Client: The target is a phosphoesterase from Oscillospiraceae.

Target sequence: MRIVVFSDSHNEFFAIKRILDLNQGRADLFLHLGDGNREFEDIRDLYPGCAFLGVAGNCDRLCREKGEREFTEGGVRILMTHGHAYGVKNGLSSLVREAEKRGIGLVLYGHTHHAKITRQDGVVLFNPGTLRPSCDQTATYGIVDLVDGAINCKIVEA

Starting binder: MSKRELRRELRQRLRNRRPLFIRILDYLVEQFPRRGITDAAAFQRARNAILRERDARLRELTAEYQRRIAQ

Modelled complex:
């Protein structure tokens, strides 16, 4: 099972399109973690043969997406959240606690614009970073491979 | 689905593609000033690539429906 995940696209439609063009024959699922729902919807319309899930971020006004999603793939329980509701800019303690409580093996979050893989207390927490380039941040996205309950996360330059 | 229904569906899907590609061109127009790119030739090449992709996708959609109608 291969999942491609991106977040905080902030109107970077062509960055998402490039990711789709590179991965649409190889990935099973594409995830958007918030702050860019408009361009994500246009990508969904452009690639009707691909599978997509999204969540709303703090900057997504009048968005119909859920605030978070929980699902199981490859024998792993996954929580998707933008992360702002859990205060991720101040640390991951709330997310780790919630993941342990629910039996979550993988947490996908955004909001900080900081690509990061954290392994704590049997939970993998993965932020793919932001698709918005800046002088201080390389634009990135993530690849998650799920094999027999094993979780492999990779940060990829956009 | 009847041949008549397939032709109707094709016409509707072709009509729906125009607003999407207008929005895609809007992303291009917005991206260039934000990145500080003022090269008119680079903009024109990007715009032409988008329009070629639109036309290719419309041809693929039409061909798909033509195959289904021929069955």
């Amino acid at each position: 099972m291969r999942i491609v995940v991106f977040s905080d696209s902030h109107n970077e439609f062509f960055a998402i399109k490039r990711i789709l063009d590179l991965n649409q024959g190889r990935a099973d699922l594409f995830l958007h973690l918030g702050d860019g729902n408009r361009e994500f919807e246009d990508i969904r319309d452009l690639y009707p043969g691909c599978a997509f899930l999204g969540v709303a971020g703090n900057c997504d006004r009048l968005c119909r997406e859920k605030g978070e999603r929980e699902f199981t793939e490859g024998g792993v329980r996954i929580l998707m959240t933008h992360g702002h509701a859990y205060g991720v800019k101040n640390g991951l303690s709330s997310l780790v606690r919630e993941a342990e409580k629910r039996g979550i093996g993988l947490v996908l979050y955004g909001h900080t614009h900081h690509a990061k893989i954290t392994r704590q207390d049997g939970v993998v927490l993965f932020n793919p970073g932001t698709l918005r380039p800046s002088c201080d941040q390389t634009a990135t996205y993530g690849i998650v491979d799920l094999v027999d309950g094993a979780i492999n996360c990779k940060i990829v330059e956009a | 689905m009847s041949k008549r229904e397939l032709r109707r569906e094709l016409r509707q899907r072709l009509r729906n593609r125009r607003p999407l590609f207008i929005r895609i061109l809007d992303y291009l127009v917005e991206q260039f000033p934000r990145r500080g790119i003022t090269d008119a030739a680079a903009f024109q090449r990007a715009r032409n690539a988008i329009l070629r992709e639109r036309d290719a996708r419309l041809r693929e959609l039409t061909a798909e429906y033509q195959r289904r109608i021929a069955q």

Consultant: All structures and outcomes here are computed predictions, and none has been confirmed by experiment.

Client: What happens with F21Y, L28A and E53A in the binder?

Consultant: That mutant scores far below the starting design, which remains the parent. In the parent, Phe21 rests against target Leu46, Leu28 against target Phe14, and Glu53 forms a salt bridge with target Lys17. The mutant has no reliable placement on the target. The alanines probably give up both packing and a charge pair, but their effects can't be separated from the tyrosine's.

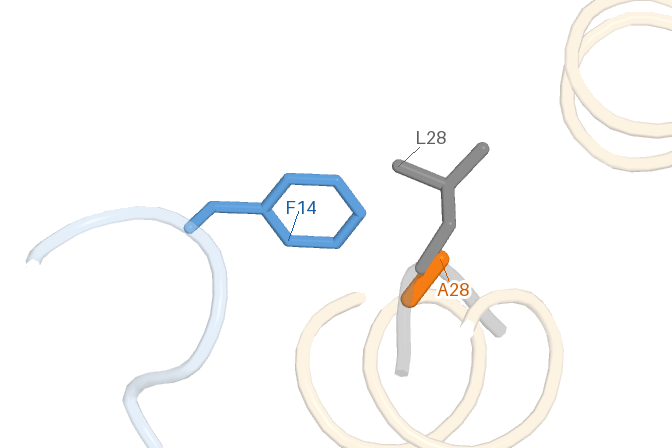
L28A beside target Phe14, with the old side chain gray, the new one orange and the target's residues blue. In every panel, a dashed line is a polar contact in that particular model; the text goes by what most predictions agree on, which may be fewer bonds.

Client: What about L28F with E30S?

Consultant: This pair is predicted to weaken binding greatly, and the binding geometry becomes uncertain. Phenylalanine may be too bulky where Leu28 meets target Phe14, while serine may be too short to keep Glu30's hydrogen bond to target Asn11.

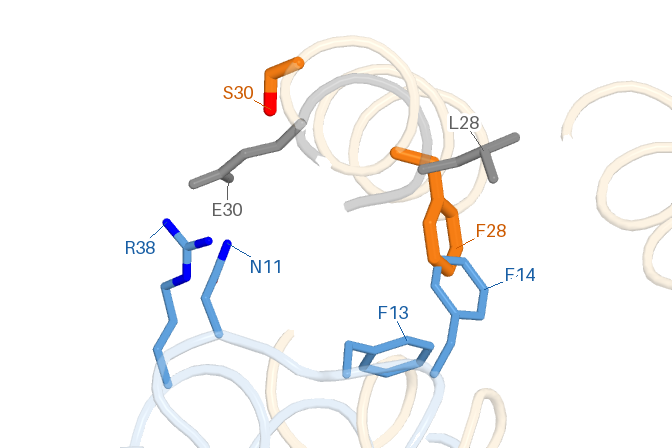
E30S and L28F overlaid on the parent's pose, with target Asn11, Phe13, Phe14 and Arg38.

Client: And R23K, I50A and E53N?

Consultant: Predicted affinity is much lower, with no dependable docking. The parent's Arg23 pairs with target Asp42 and Asp45; lysine keeps the charge but lacks arginine's broad hydrogen-bonding tip. On the binder's second helix, the other mutations shrink Ile50, which lies against target Phe14, and neutralize the partner of target Lys17. Any of these could contribute.

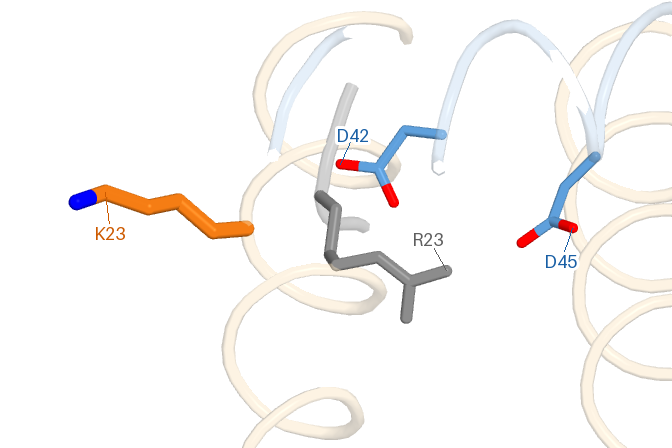
R23K with target Asp42 and Asp45.

Client: How does R23A do alongside Q31H?

Consultant: It is a much poorer predicted binder, and its position on the target is unresolved. Alanine cannot make Arg23's salt bridges to the target's aspartates, whereas binder Gln31 only grazes target Phe14. That makes the arginine the likelier loss, though it isn't changed alone.

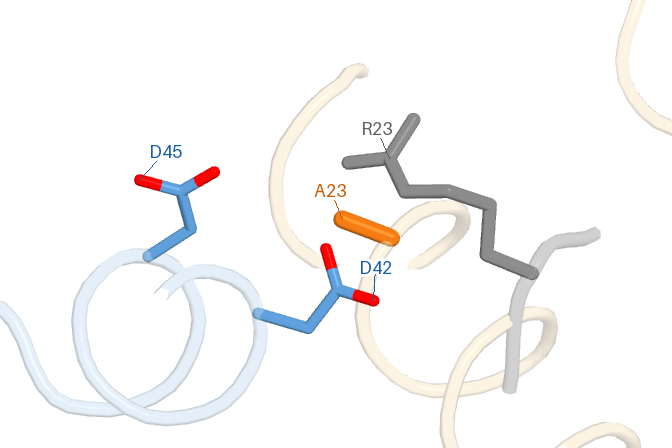
R23A overlaid on the parent's pose, with target Asp42 and Asp45.

Client: What comes of P19K, R35Y and A41G?

Consultant: Together they are expected to enhance affinity, and this mutant becomes the parent. Binder Tyr35 replaces Arg35's salt bridge to target Glu12 with a hydrogen bond and still packs against target Pro133, a natural partner for an aromatic ring. Positions 19 and 41 make no lasting target contact before or after, although removing a proline could steady the first helix. Elsewhere, binder Arg17 loses its hydrogen bond to the backbone of target Asp45, and binder Arg57 is no longer near the like charge of target Lys17. The credit belongs to the set.

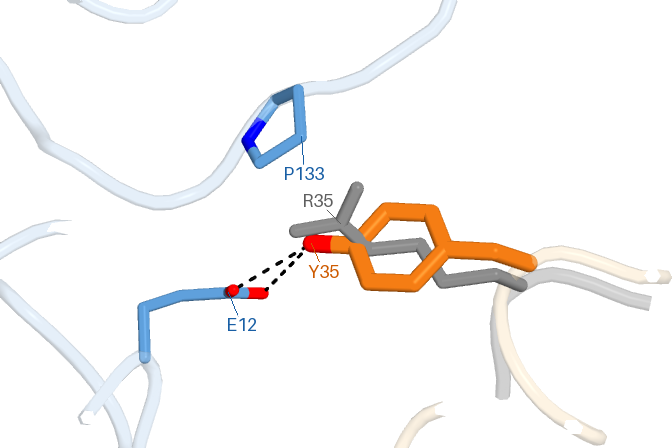
R35Y with target Glu12 and Pro133.

Client: What do R17S, I24R and Y27M do to that parent?

Consultant: They are expected to reduce affinity sharply, leaving no trustworthy pose. Binder Arg17 only brushes target Asp45, but Ile24 sits among the target's Phe13, Phe14 and Leu46, an oily patch poorly suited to a charge. Binder Tyr27 lies across target Asn11, Phe13, Phe14 and Glu39 and hydrogen-bonds to Asp42. Methionine offers neither its ring nor its hydroxyl.

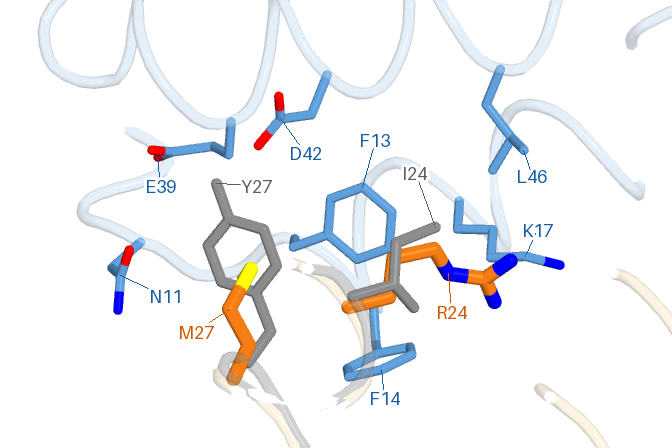
Y27M and I24R overlaid on the parent's pose, with target residues including Phe13, Phe14, Asp42 and Leu46.

Client: How about L20M, R23L and Y27H?

Consultant: The mutant scores far below the parent and can't be placed with confidence. All three positions meet target Asp42: Leu20 packs there and against target Asp45 and Leu46, Arg23 supplies a salt bridge, and Tyr27 a hydrogen bond. Losing the positive charge and shortening the aromatic side chain plausibly undo that cluster.

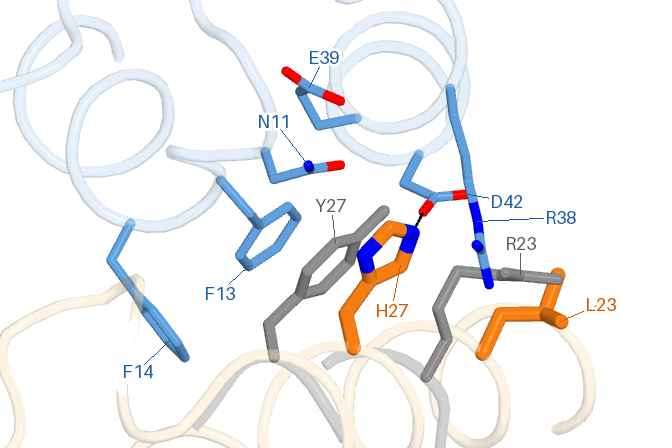
Y27H and R23L with target residues including Phe13, Phe14, Glu39 and Asp42.

Client: And L20A with Y27W?

Consultant: Here too, predicted affinity is far lower and the arrangement is uncertain. Alanine would leave a gap where Leu20 covers target Asp42, Asp45 and Leu46. Tryptophan stays aromatic, but it is wider than Tyr27 and lacks the hydroxyl that reaches target Asp42. Either could be responsible.

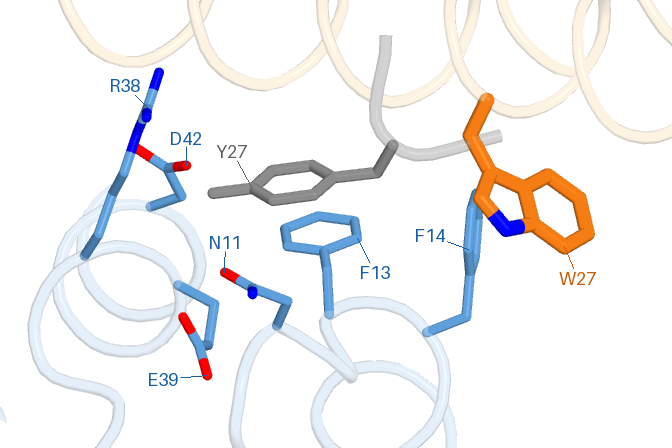
Y27W with target residues including Asn11, Phe13, Phe14 and Asp42.

Client: What is the effect of R17E, F21E and L28I?

Consultant: They are predicted to weaken binding severely, with no convincing complex. Glutamate at 17 brings negative charge near target Asp45, and at 21 it replaces the ring resting on target Leu46. Isoleucine branches closer to the backbone than Leu28 and may meet target Phe14 differently, but its effect is obscured by the two acids.

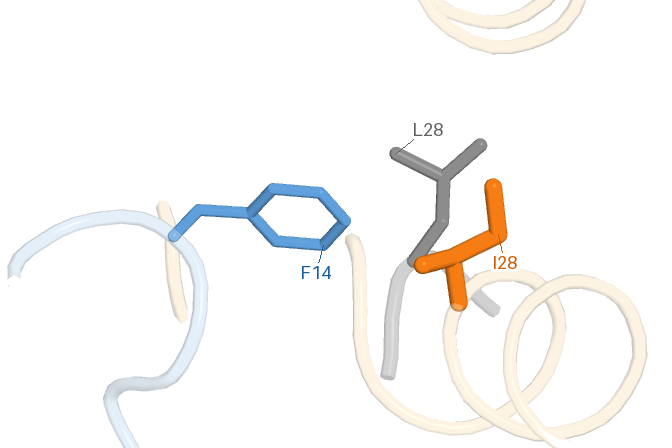
L28I overlaid on the parent's pose, with target Phe14.

Client: What about I24V, L28E and R57L?

Consultant: This is a far poorer predicted binder, and it sits in a shifted pose. Val24 keeps target Phe13 and Leu46 but trades Phe14 for Lys17. Glu28 also leaves Phe14, forming a salt bridge with that lysine. Leu57 lies against target Pro48, without Arg57's hydrogen bond to the backbone of target Leu46. Binder Arg17 gains a salt bridge to target Asp45, while Leu20 slips off Asp45 and Leu46. New charge pairs apparently don't make up for the disturbed packing.

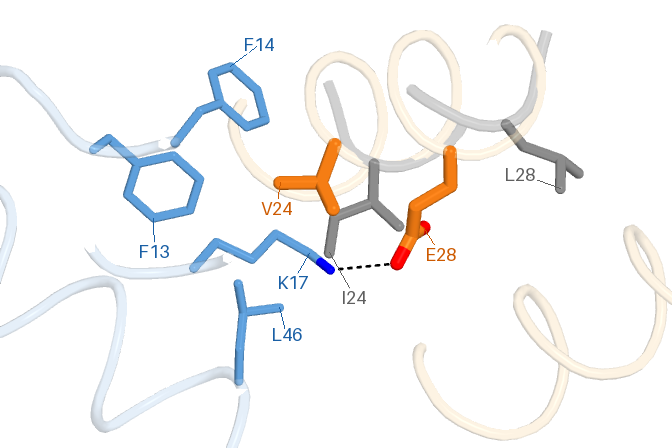
I24V and L28E with target Phe13, Phe14, Lys17 and Leu46, the old binder overlaid on the new pose.

Client: And I22V, P33A and Q71A?

Consultant: That mutant scores above the parent and takes its place. None of these residues holds a contact with the target, before or after. Binder Tyr27 and Glu30 move from target Asn11 to Arg38, Glu30 making a salt bridge, while binder Arg34 comes near the like charge of target Arg132. Replacing a helical proline may help the fold, but the contacts don't clearly explain the gain.

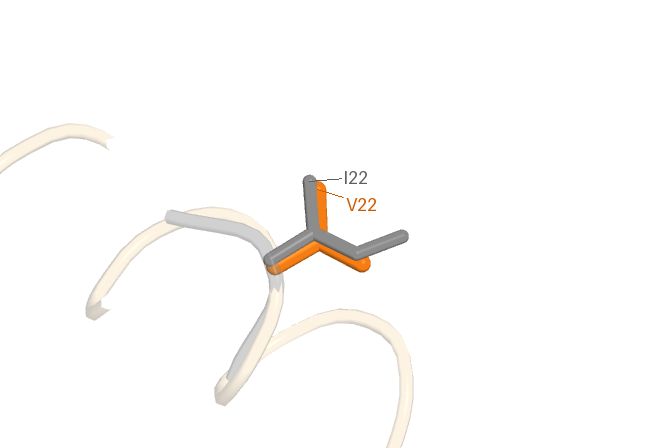
I22V, with no target residue close enough to be drawn.

Client: How do R17A and L20I fare?

Consultant: They are expected to reduce affinity, so the parent stays. Ala17 gives up only glancing contacts with target Asp45 and Pro48. Ile20 keeps target Asp45 but loses Asp42 and Leu46, suggesting that leucine's shape fits this spot better, though the mutations aren't separated.

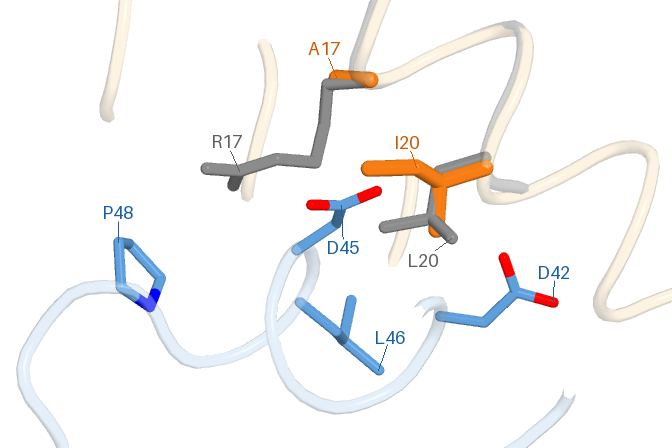
L20I and R17A with target Asp42, Asp45, Leu46 and Pro48.

Client: What happens with Y35K, I50F and R57L?

Consultant: Predicted affinity is much lower. Lys35 loses tyrosine's hydrogen bond and packing with target Glu12, despite having the opposite charge to that glutamate. Phe50 doesn't keep Ile50's contact with target Phe14, and Leu57 only skims target Leu46, unable to donate arginine's hydrogen bond to its backbone. Binder Phe21 also leaves Leu46, and the contacts with target Arg38 disappear, so the losses span the interface.

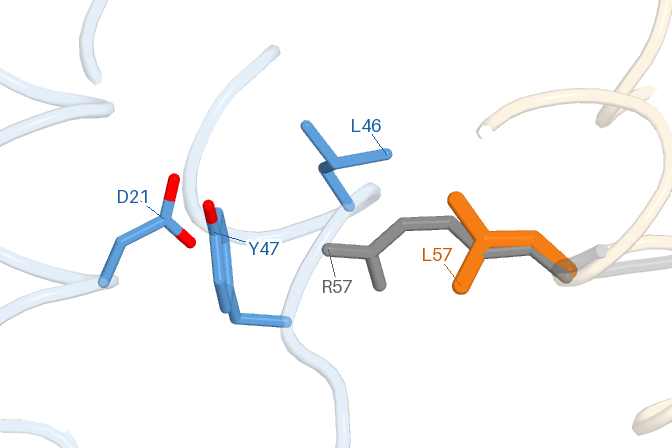
R57L with target Asp21, Leu46 and Tyr47.

Client: What about R17L with E30W?

Consultant: The pair is predicted to strengthen binding and is carried into the new parent. Trp30 exchanges glutamate's salt bridge with target Arg38 for packing against target Asn11 and Glu12, and binder Tyr27 returns from Arg38 to Asn11. Leu17 makes no lasting target contact, and binder Arg34 loses its salt bridge to target Glu12. The broad ring covering this loop is a plausible source of the gain, though leucine may contribute indirectly.

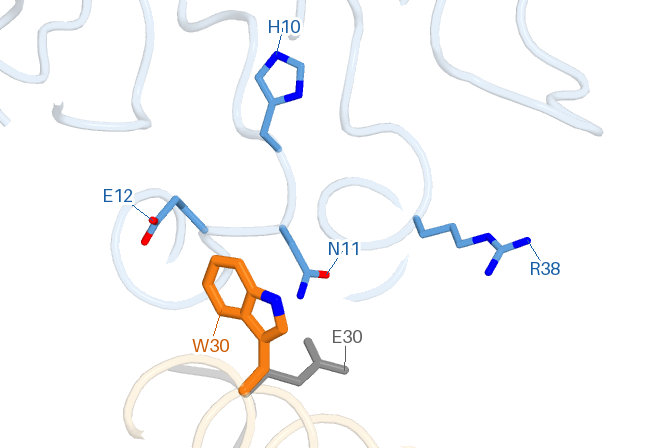
E30W with target His10, Asn11, Glu12 and Arg38.

Client: And L20F with Y35W?

Consultant: This mutant scores far below the parent. Yet Phe20 meets target Asp42, Asp45 and Leu46 just as leucine does, and Trp35 keeps tyrosine's hydrogen bond to target Glu12 and its packing on Glu12 and Pro133. The larger side chains may fit less comfortably, but the contacts don't account for the drop.

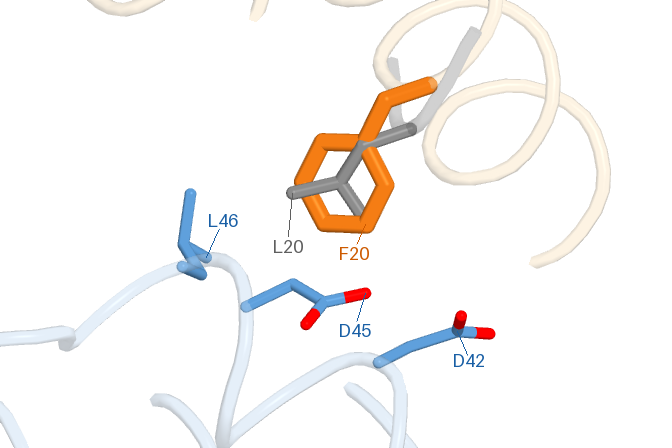
L20F with target Asp42, Asp45 and Leu46.

Client: What do Y27F, Y35K and E53S do?

Consultant: They are expected to reduce affinity greatly. Phe27 keeps only target Phe14, losing tyrosine's other packing and its hydrogen bond to target Asp42. Lys35 again fails to hold target Glu12, and Ser53 gives up the salt bridge to target Lys17. The hydroxyl may anchor Tyr27's ring, but these losses come together.

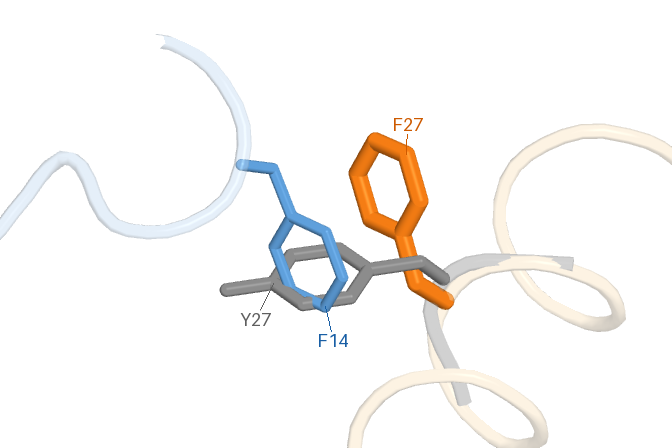
Y27F with target Phe14, the old binder overlaid on the new pose.

Client: Which design is best overall?

Consultant: The one carrying R17L, P19K, I22V, E30W, P33A, R35Y, A41G and Q71A. It is a far better predicted binder than the start, with a confidently modelled interface.

Its sequence: MSKRELRRELRQRLRNLRKLFVRILDYLVWQFARYGITDAGAFQRARNAILRERDARLRELTAEYQRRIAA

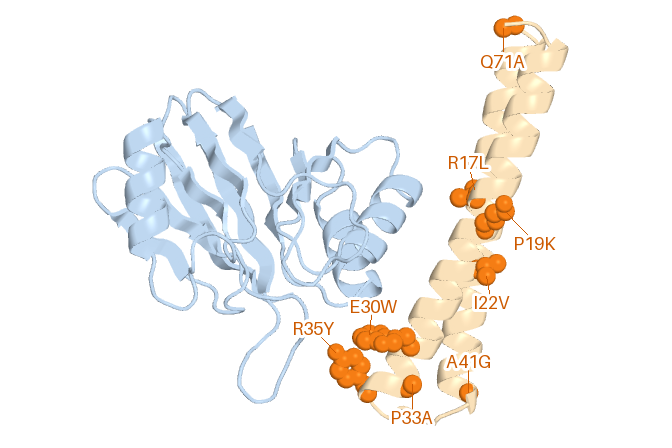
The final complex, target pale blue and binder pale orange, with side chains that differ from the start as orange spheres.

Client: So what does this target want from a binder?

Consultant: The predictions favor a close-fitting hydrophobic core over target Phe13, Phe14 and Leu46, supplied by binder Leu20, Phe21, Ile24, Leu28 and Ile50. Beside it, they favor Tyr27's ring and hydroxyl and Arg23's positive charge, both engaging target Asp42. On the second helix, Glu53 pairs with target Lys17 and Arg57 hydrogen-bonds to the backbone of target Leu46. At the target's loops, the favored side chains are aromatic: Trp30 against Asn11 and Glu12, and Tyr35 against Glu12 and Pro133. Replacing the binder's helical prolines also accompanies predicted gains.

The predictions argue against charging or resizing the core, replacing Arg23 or Tyr27, putting lysine at 35, and giving up the polar contacts at 53 and 57. Since every mutant combines mutations, these preferences are inferred from groups of changes.